# Mutating an antibody Fv against a toprim domain-containing protein

An arginine on a strand stands out in this site, offering a long side chain for aromatic rings to lie against and a positive tip for acids to pair with. It belongs to the target, a toprim domain-containing protein from Sphingomonadales.

Target sequence: MFSPAEGRLGLAEGIESAMSAYALTGIPTWATLGNERFGLVAIPESVSDLHLFVDHDSGGDPAAERGRDSYLREGRLIQVRRPNSRGTDWNDELQSWLRRKACR

Starting antibody Fv: VH: QVQLQQPGAELVKPGASVKLSCKASGYTDTNYSMNWVKQRPGQGLEWIGNIYHDDGQANYNERFKSKATLTVDTSSSTAYMQLSSLTSDDSAVYYCARRAFYDPDEFYWGQGTLVTVSA VL: EIVMTQAAPSVPVTPGESVSISCRSSKSLLLGPGHTLLYWFLQRPGQSPQLLIYRASDRASGVPDRFSGSGSGTAFTLRISRVEAEDVGVYYCLQTRSPRYTFGAGTKLELK

Computed backbone of the complex, before any changes:
Amino acid sequence: MFSPAEGRLGLAEGIESAMSAYALTGIPTWATLGNERFGLVAIPESVSDLHLFVDHDSGGDPAAERGRDSYLREGRLIQVRRPNSRGTDWNDELQSWLRRKACR
Amino acid sequence: QVQLQQPGAELVKPGASVKLSCKASGYTDTNYSMNWVKQRPGQGLEWIGNIYHDDGQANYNERFKSKATLTVDTSSSTAYMQLSSLTSDDSAVYYCARRAFYDPDEFYWGQGTLVTVSA
Amino acid sequence: EIVMTQAAPSVPVTPGESVSISCRSSKSLLLGPGHTLLYWFLQRPGQSPQLLIYRASDRASGVPDRFSGSGSGTAFTLRISRVEAEDVGVYYCLQTRSPRYTFGAGTKLELK
């Protein structure tokens, strides 16, 4: 778990996805440790820019909606981020990015 | 490679509105923002705002909040910026620029649309 | 709002010399290790801007190694070694640390 960086925080379902999102974006990212915990994990009031790093699948869409609804707060931006390809997670996205950089 | 197509020029009358387009093509993913940038002749770059392709969220420079409206049509991979209540101060080149969300070296620019506001 | 300041509006240079262009931000652009959200662009006369440097110090694909970026926090430098005629243009820094991006005012590189 990383501390929020000046009001910016990510939220992902699993530890691997959270670490992958952090590696890709630099946004400190917490893991909910369960799809249903999206929307239940408490987000500090100081977070003004919240990124929901969901899987690109049928489980990720409801999680994004729960998070968007539950975490809404005056002055907070909530941004949903999905991996590019359907059926993938954020570790897949990191691996794709690493392959592209290795080819440079 | 990602390519961004913008119309070359638009001639419009004061007080009218114009809707500028930016069509993306090539191997594009959905994790990007389309940014809009104003440049008056001989002047610097001013960021107007951006819109995220995946969730449609837009962010605006406060100076442009009442001037510009950003939208996206995901089915055609086209982003739009509408400029309202045009005055001579709006005469400028308007660029679109695509920035990948997590791959920061993917920052591509269109060729720009020259908007001329003239009676 | 993060204010970006490029104090020098122009810098004259002789071909073959090295030059540095400075950019300062009103707030830190560091998001995390390896993630300092500062870009450098070159706009040559009559052209669209071209990406040179991302994350303060990483060269974009195809950019010659005589361009280098450095700095962290709030102070940044673009260094151009052995300036060539094709380097003439206006150099802009851009921060993307905030959801609302801001450009510096630009620094014009001119041949003496």
């Amino acid at each position: 778990m990383f501390s929020p960086a000046e009001g910016r925080l990510g939220l992902a379902e699993g530890i691997e996805s959270a670490m992958s999102a952090y590696a890709l974006t630099g946004i400190p990212t917490w893991a909910t440790l369960g799809n249903e915990r999206f929307g239940l994990v408490a987000i500090p009031e100081s977070v003004s820019d919240l990124h929901l790093f969901v899987d690109h699948d049928s489980g990720g869409d409801p999680a994004a909606e729960r998070g968007r609804d539950s975490y809404l707060r005056e002055g907070r931006l909530i941004q949903v981020r999905r991996p590019n390809s359907r059926g993938t997670d954020w570790n897949d996205e990191l691996q794709s990015w690493l392959r592209r950089k290795a080819c440079r | 490679q990602v390519q961004l197509q913008q119309p070359g020029a638009e001639l419009v009358k004061p007080g009218a509105s114009v809707k500028l387009s930016c069509k993306a093509s090539g191997y594009t993913d959905t994790n990007y923002s389309m940014n809009w940038v104003k440049q008056r002749p001989g002047q610097g770059l001013e960021w107007i705002g951006n819109i995220y392709h995946d969730d449609g969220q837009a962010n605006y420079n406060e100076r442009f909040k009442s001037k510009a409206t950003l939208t996206v049509d995901t089915s055609s991979s086209t982003a739009y910026m509408q400029l309202s209540s045009l005055t001579s101060d709006d005469s400028a080149v308007y660029y679109c620029a695509r920035r990948a969300f997590y791959d920061p070296d993917e920052f591509y620019w269109g060729q720009g649309t020259l908007v001329t506001v003239s009676a | 709002e993060i204010v970006m300041t490029q104090a020098a509006p122009s810098v004259p240079v002789t071909p073959g010399e090295s030059v540095s262009i400075s950019c300062r931000s009103s707030k830190s652009l560091l998001l995390g290790p390896g993630h300092t959200l500062l870009y450098w662009f070159l706009q040559r006369p009559g052209q669209s801007p071209q990406l040179l440097i991302y994350r303060a110090s990483d060269r974009a694909s195809g950019v010659p190694d005589r361009f280098s970026g450095s700095g962290s926090g709030t102070a940044f430098t673009l260094r151009i070694s052995r300036v060539e005629a094709e380097d003439v243009g206006v150099y802009y820094c851009l921060q993307t640390r905030s959801p609302r991006y801001t450009f510096g005012a630009g620094t014009k590189l001119e041949l003496k």

All structures and binding effects here are computed predictions, not experimental findings. Numbering runs sequentially along each chain. Binder residues are marked heavy or light, and unmarked ones, like that arginine, Arg81, are the target's. Each design is compared with the parent sequence, the best so far.

## Heavy Asp54 to Ser, heavy Tyr102 to His, light Arg97 to Gly

Heavy Asp54 forms a salt bridge with Arg81. Heavy Tyr102, in CDR-H3, nestles among Leu24, Trp90 and Trp97 and hydrogen-bonds to Glu93. Light Arg97 hydrogen-bonds to Ala5 and Arg8, despite the latter's like charge. What follows from replacing all three?

The design ranks lower. It cannot be placed reliably on the target, so contacts do not reveal which mutation is responsible.

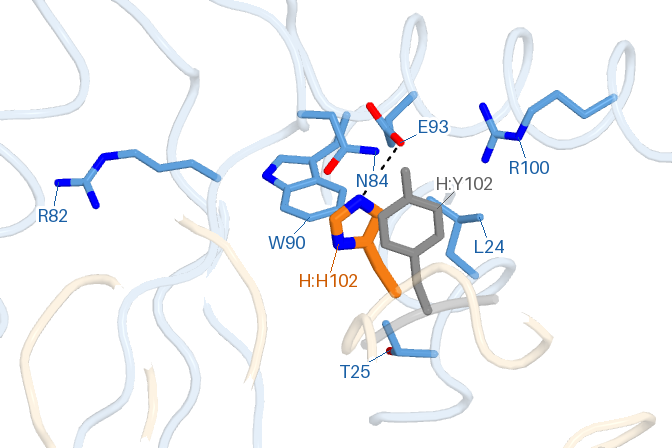
Heavy Tyr102 to His near Leu24, Trp90 and Glu93, with the old side chain gray, the new orange and target residues blue. These views use one predicted model apiece and draw its polar contacts as dashes; the text follows the consensus of the predictions, so the two can differ.

## Heavy Asn31 to Arg

In CDR-H1, heavy Asn31 hydrogen-bonds to the Arg82 backbone. How does arginine fare?

It is predicted to weaken binding greatly. No dependable pose emerges, but a long cation may be unwelcome beside Arg81 and Arg82.

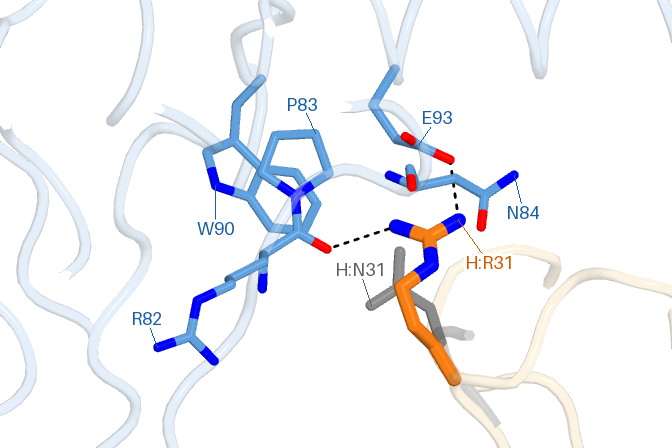
Heavy Asn31 to Arg near Arg82, Pro83 and Asn84.

## Light Gly32 to Ser

Light Gly32, in CDR-L1, only grazes Tyr22 and Gly26. What does a small polar side chain do here?

The design ranks far higher and becomes the parent sequence. Serine rests against Tyr22 and hydrogen-bonds to the Gly26 backbone. This probably anchors the loop, outweighing the loss of light His35's hydrogen bonds and heavy Asp103's salt bridge with Arg100.

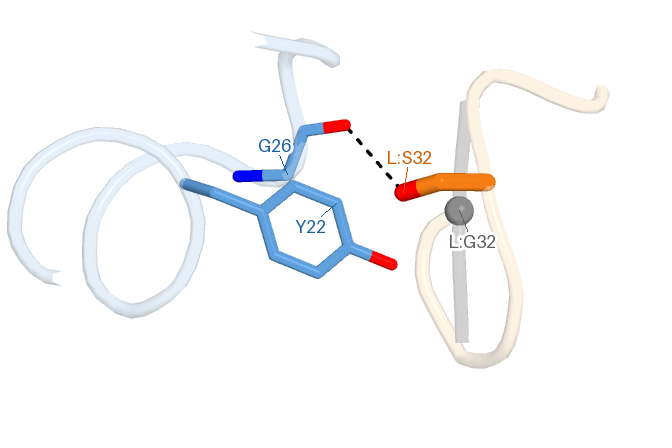
Light Gly32 to Ser beside Tyr22 and Gly26.

## Heavy Tyr102 to Phe

Heavy Tyr102 now touches Thr25 too, and still hydrogen-bonds to Glu93. What happens without its hydroxyl?

Predicted binding weakens sharply. Phenylalanine stays against Leu24, Trp90 and Glu93 but loses the hydrogen bond and contact with Thr25 and Trp97. The hydroxyl appears to help seat the ring.

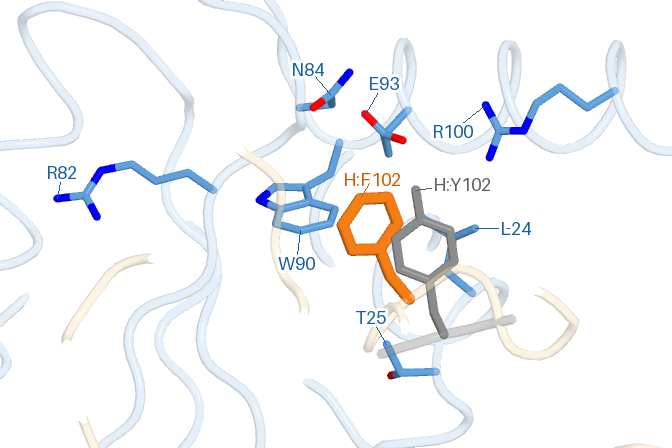
Heavy Tyr102 to Phe near Leu24, Thr25, Trp90 and Glu93.

## Light Pro99 to Gln

In CDR-L3, light Pro99 lies against Asp49 and Leu77. How does a flexible amide compare?

It ranks lower. Glutamine hydrogen-bonds to Asp49 but leaves Leu77, and heavy Asp55 loses its hold on Val80 and Arg81. The new bond apparently cannot replace proline's compact packing.

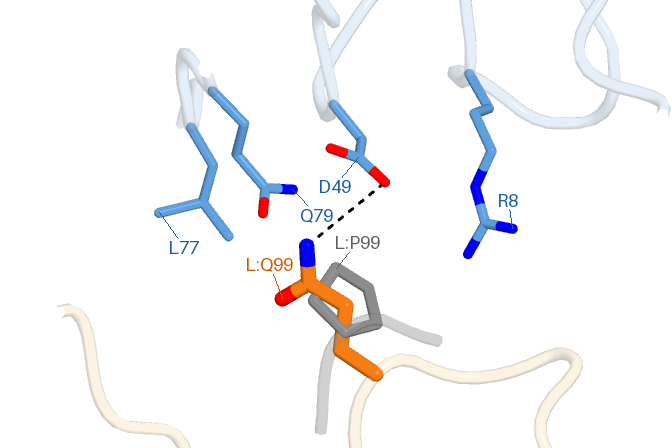
Light Pro99 to Gln near Asp49 and Leu77.

## Heavy Thr30 to Gly, heavy Asp55 to Pro, light Ser32 to Ala

Heavy Thr30 hydrogen-bonds to Asn84, heavy Asp55 engages Arg81 and the Val80 backbone, and light Ser32 meets Tyr22 and Gly26. What comes of removing their polar side chains?

The mutations are predicted to weaken binding. Glycine and proline make no lasting target contact, while alanine touches Tyr22 and Gly26 without a hydrogen bond. Lost polar contacts are the likely cause, though no single mutation can be blamed.

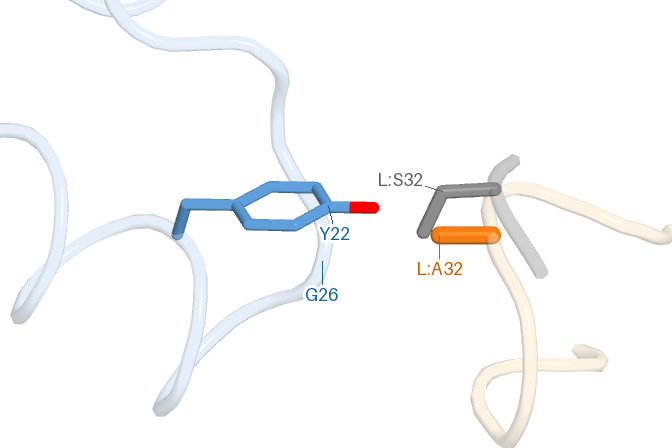
Light Ser32 to Ala beside Tyr22 and Gly26.

## Heavy Tyr52 to Phe

Heavy Tyr52, in CDR-H2, leans on Arg81. Does this hydroxyl matter?

The rank is essentially unchanged, and the parent sequence stays. Phenylalanine also leans on Arg81, suggesting that the ring does the work.

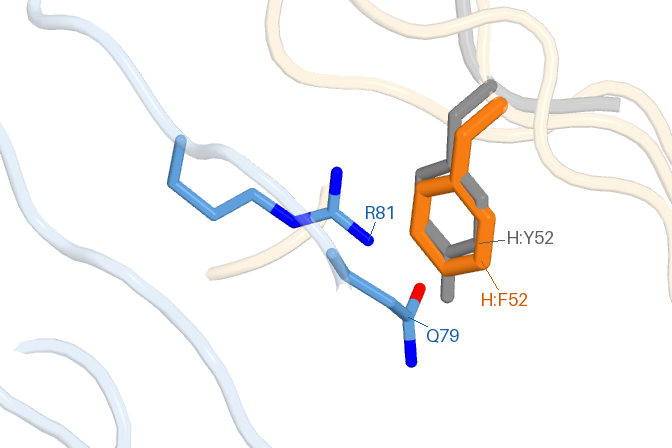
Heavy Tyr52 to Phe beside Gln79 and Arg81.

## Heavy Tyr102 to Trp

Heavy Tyr102 reaches Glu93 from among Leu24, Thr25, Trp90 and Trp97. What about a larger ring that can also donate a hydrogen bond?

This design ranks lower. Tryptophan keeps the Glu93 bond but trades Thr25 and Trp97 for Asn84, which loses its bonds to heavy Thr30. The extra bulk probably disturbs the fit.

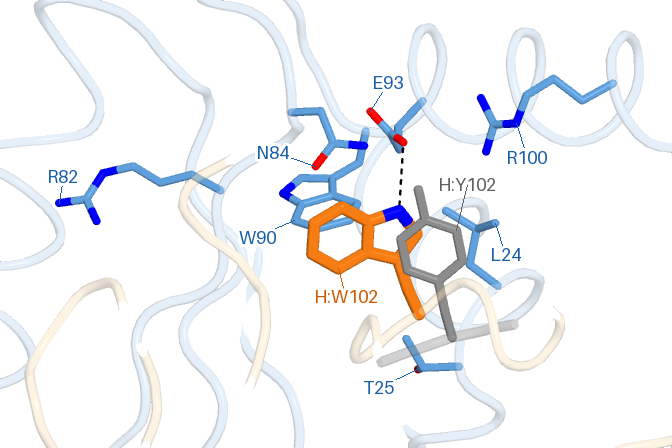
Heavy Tyr102 to Trp near Leu24, Asn84, Trp90 and Glu93.

## Light Pro99 to Asn

What does a shorter amide do where light Pro99 meets Asp49 and Leu77?

It too is predicted to weaken binding. Asparagine hydrogen-bonds to Arg8 and Asp49 yet abandons Leu77, again suggesting that nonpolar contact or proline's rigidity matters more.

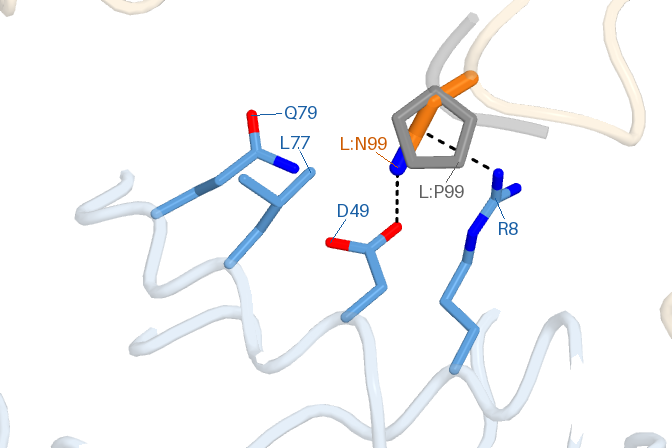
Light Pro99 to Asn near Arg8, Asp49 and Leu77.

## Light Ser28 to Asn

Light Ser28, in CDR-L1, has no consistent target contact. Does asparagine change anything?

The design ranks about level and is not carried forward. Asparagine finds no steady partner either, which plausibly explains the tie.

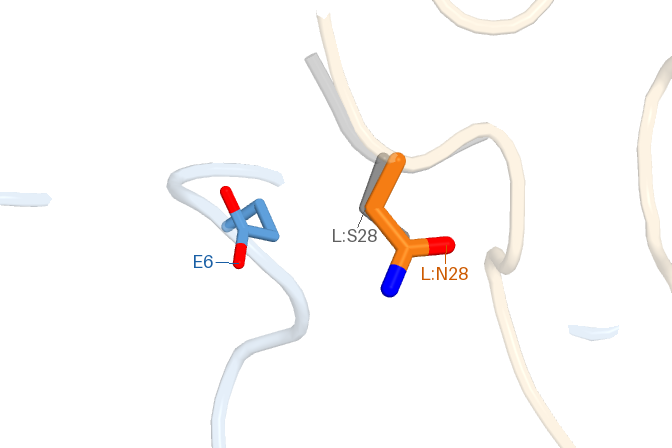
Light Ser28 to Asn, shown with Glu6.

## Heavy Asp103 to Asn, heavy Asp105 to Glu, light Thr96 to Pro

In CDR-H3, heavy Asp103 contacts Trp97 and pairs with Lys101, while heavy Asp105 pairs with Lys101 and Arg104. Light Thr96 brushes Arg8. How do these mutations fare together?

They rank far lower. Asparagine retains Trp97, glutamate retains Arg104 and proline still brushes Arg8, but neither heavy position pairs with Lys101. The lost charge or a proline-constrained CDR-L3 could be responsible; this design cannot separate the effects.

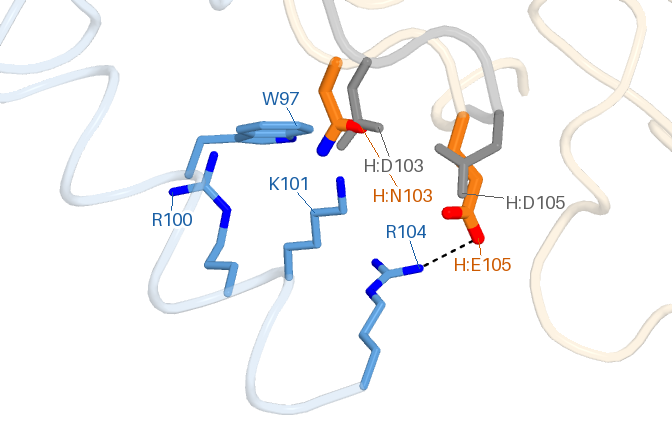
Heavy Asp103 to Asn and heavy Asp105 to Glu near Trp97, Lys101 and Arg104.

## Heavy Thr30 to Arg, light Pro33 to Thr, light Ser98 to Ala

Heavy Thr30 hydrogen-bonds to Asn84, while light Pro33 skims Tyr22 and light Ser98 skims Arg8. Where does this combination rank?

It falls far below the parent sequence. Arginine touches His56 and Asn84 but brings its charge near Arg82. Threonine meets Gly26, alanine has no steady contact, and heavy Phe101 slips off Ile27 and Phe53. Repulsion and lost packing may both contribute.

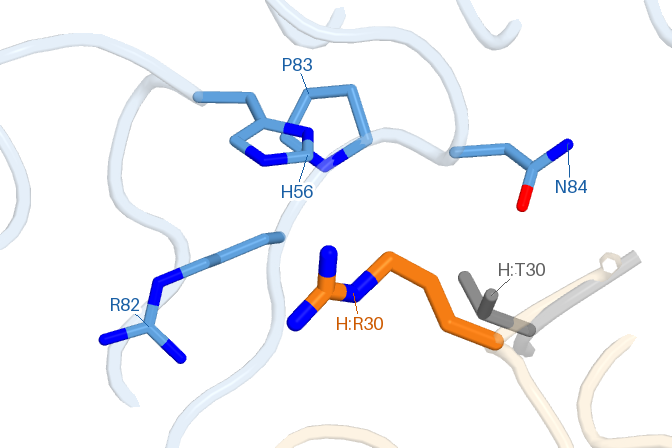
Heavy Thr30 to Arg near His56, Arg82 and Asn84.

## Light Ser28 to Trp

Light Ser28 lacks a regular partner on the target. What does a large aromatic do in its place?

Binding is predicted to weaken. Tryptophan makes no stable contact either, and contacts elsewhere are both gained and lost, leaving no clear explanation.

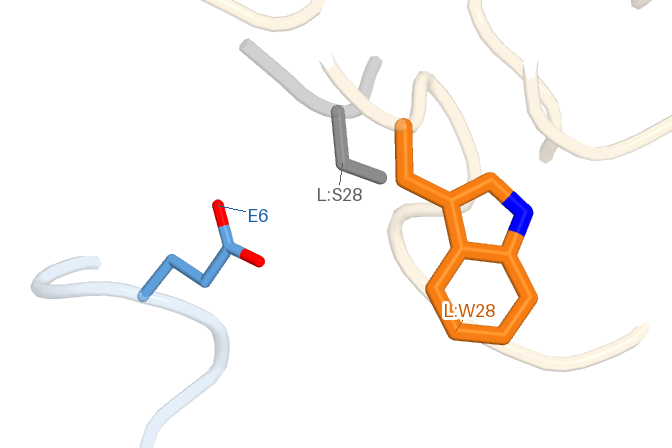
Light Ser28 to Trp, shown with Glu6.

## Heavy Asp29 to Ser, heavy Asp55 to Glu, light His35 to Phe

Heavy Asp29 scarcely reaches Asn84, heavy Asp55 engages Val80 and Arg81, and light His35 rests on Gly26. What is the joint effect of these mutations?

The design ranks higher and becomes the parent sequence. Serine hydrogen-bonds to Asn84, glutamate forms salt bridges with Arg68 and Arg82, and phenylalanine covers Leu24, Thr25 and Gly26. The longer acid and broader packing are plausible gains, but no mutation's share is isolated.

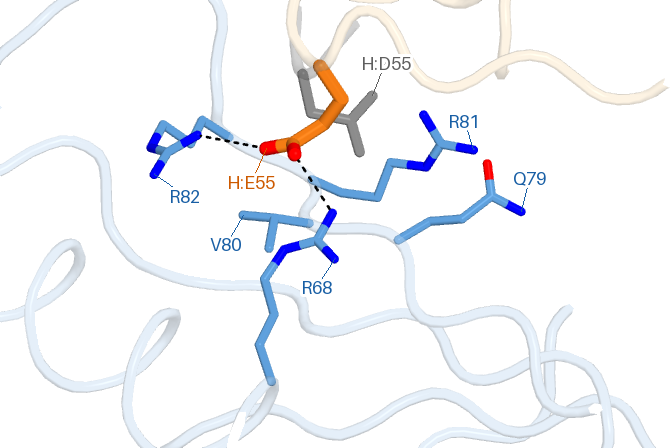
Heavy Asp55 to Glu near Arg68, Val80, Arg81 and Arg82.

## Heavy Thr30 to Glu, heavy Phe101 to Val, light Pro99 to Ile

Heavy Thr30 bonds through its backbone to Asn84. Heavy Phe101 sits among Thr25, Ile27, His51, Phe53 and Arg81, and light Pro99 touches Asp49 and Leu77. How do the replacements compare?

They are predicted to weaken binding severely. Glutamate and isoleucine preserve the old contacts, whereas valine keeps only Arg81. An underfilled pocket is the likeliest cause, although valine is not tested alone.

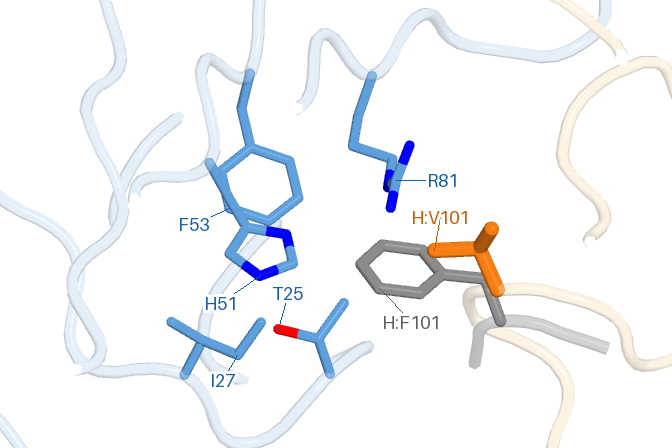
Heavy Phe101 to Val near Thr25, Ile27, His51, Phe53 and Arg81.

## Heavy Asp105 to Glu

Heavy Asp105 now pairs with Lys101. What does lengthening this acid do on its own?

The design ranks higher and is kept. Glutamate switches to Arg104, heavy Asp103 also pairs with Arg104, and heavy Tyr102 gains a hydrogen bond to Arg100. The extra reach seems to settle CDR-H3 against these basic residues. The earlier setback involving this mutation therefore probably reflects its companions or the different parent sequence.

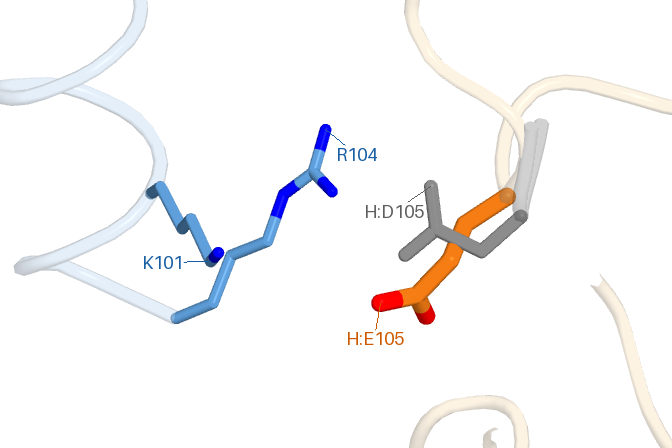
Heavy Asp105 to Glu near Lys101 and Arg104.

## Heavy Asp29 to Ser, Asp55 to Glu and Asp105 to Glu; light Gly32 to Ser and His35 to Phe

The best design overall carries these mutations, ranks far higher than the start and has a confidently predicted interface.

Final sequence: VH: QVQLQQPGAELVKPGASVKLSCKASGYTSTNYSMNWVKQRPGQGLEWIGNIYHDEGQANYNERFKSKATLTVDTSSSTAYMQLSSLTSDDSAVYYCARRAFYDPEEFYWGQGTLVTVSA VL: EIVMTQAAPSVPVTPGESVSISCRSSKSLLLSPGFTLLYWFLQRPGQSPQLLIYRASDRASGVPDRFSGSGSGTAFTLRISRVEAEDVGVYYCLQTRSPRYTFGAGTKLELK

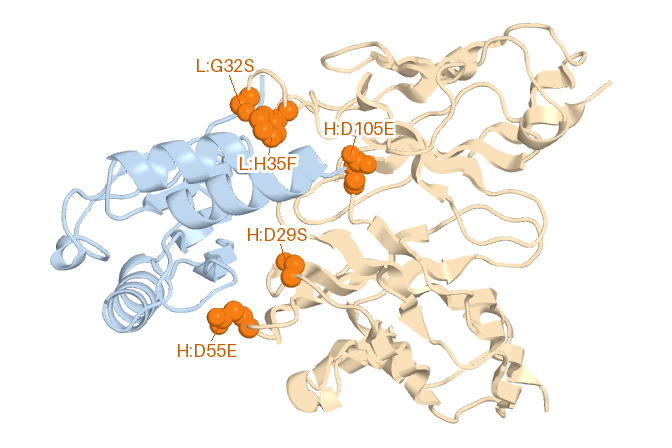
The whole final complex, target pale blue and binder pale orange, with side chains that differ from the start as orange spheres.

The predictions favor an aromatic core in CDR-H3: heavy Phe101 against Ile27, His51 and Phe53, and heavy Tyr102 with its hydroxyl reaching Glu93. Around it they favor acids facing the target's basic residues, namely heavy Glu55, heavy Asp103 and heavy Glu105. Small polar residues at heavy positions 29 to 31 suit the loop from Arg82 to Asn84, and either tyrosine or phenylalanine serves at heavy position 52.

On the light chain, the predictions favor a small hydrogen-bond donor, light Ser32, beside Gly26, along with nonpolar packing from light Pro99 and, less certainly, light Phe35. They disfavor arginine near Arg82, shrinking or swapping the core aromatics, amides at light position 99 and tryptophan at light position 28.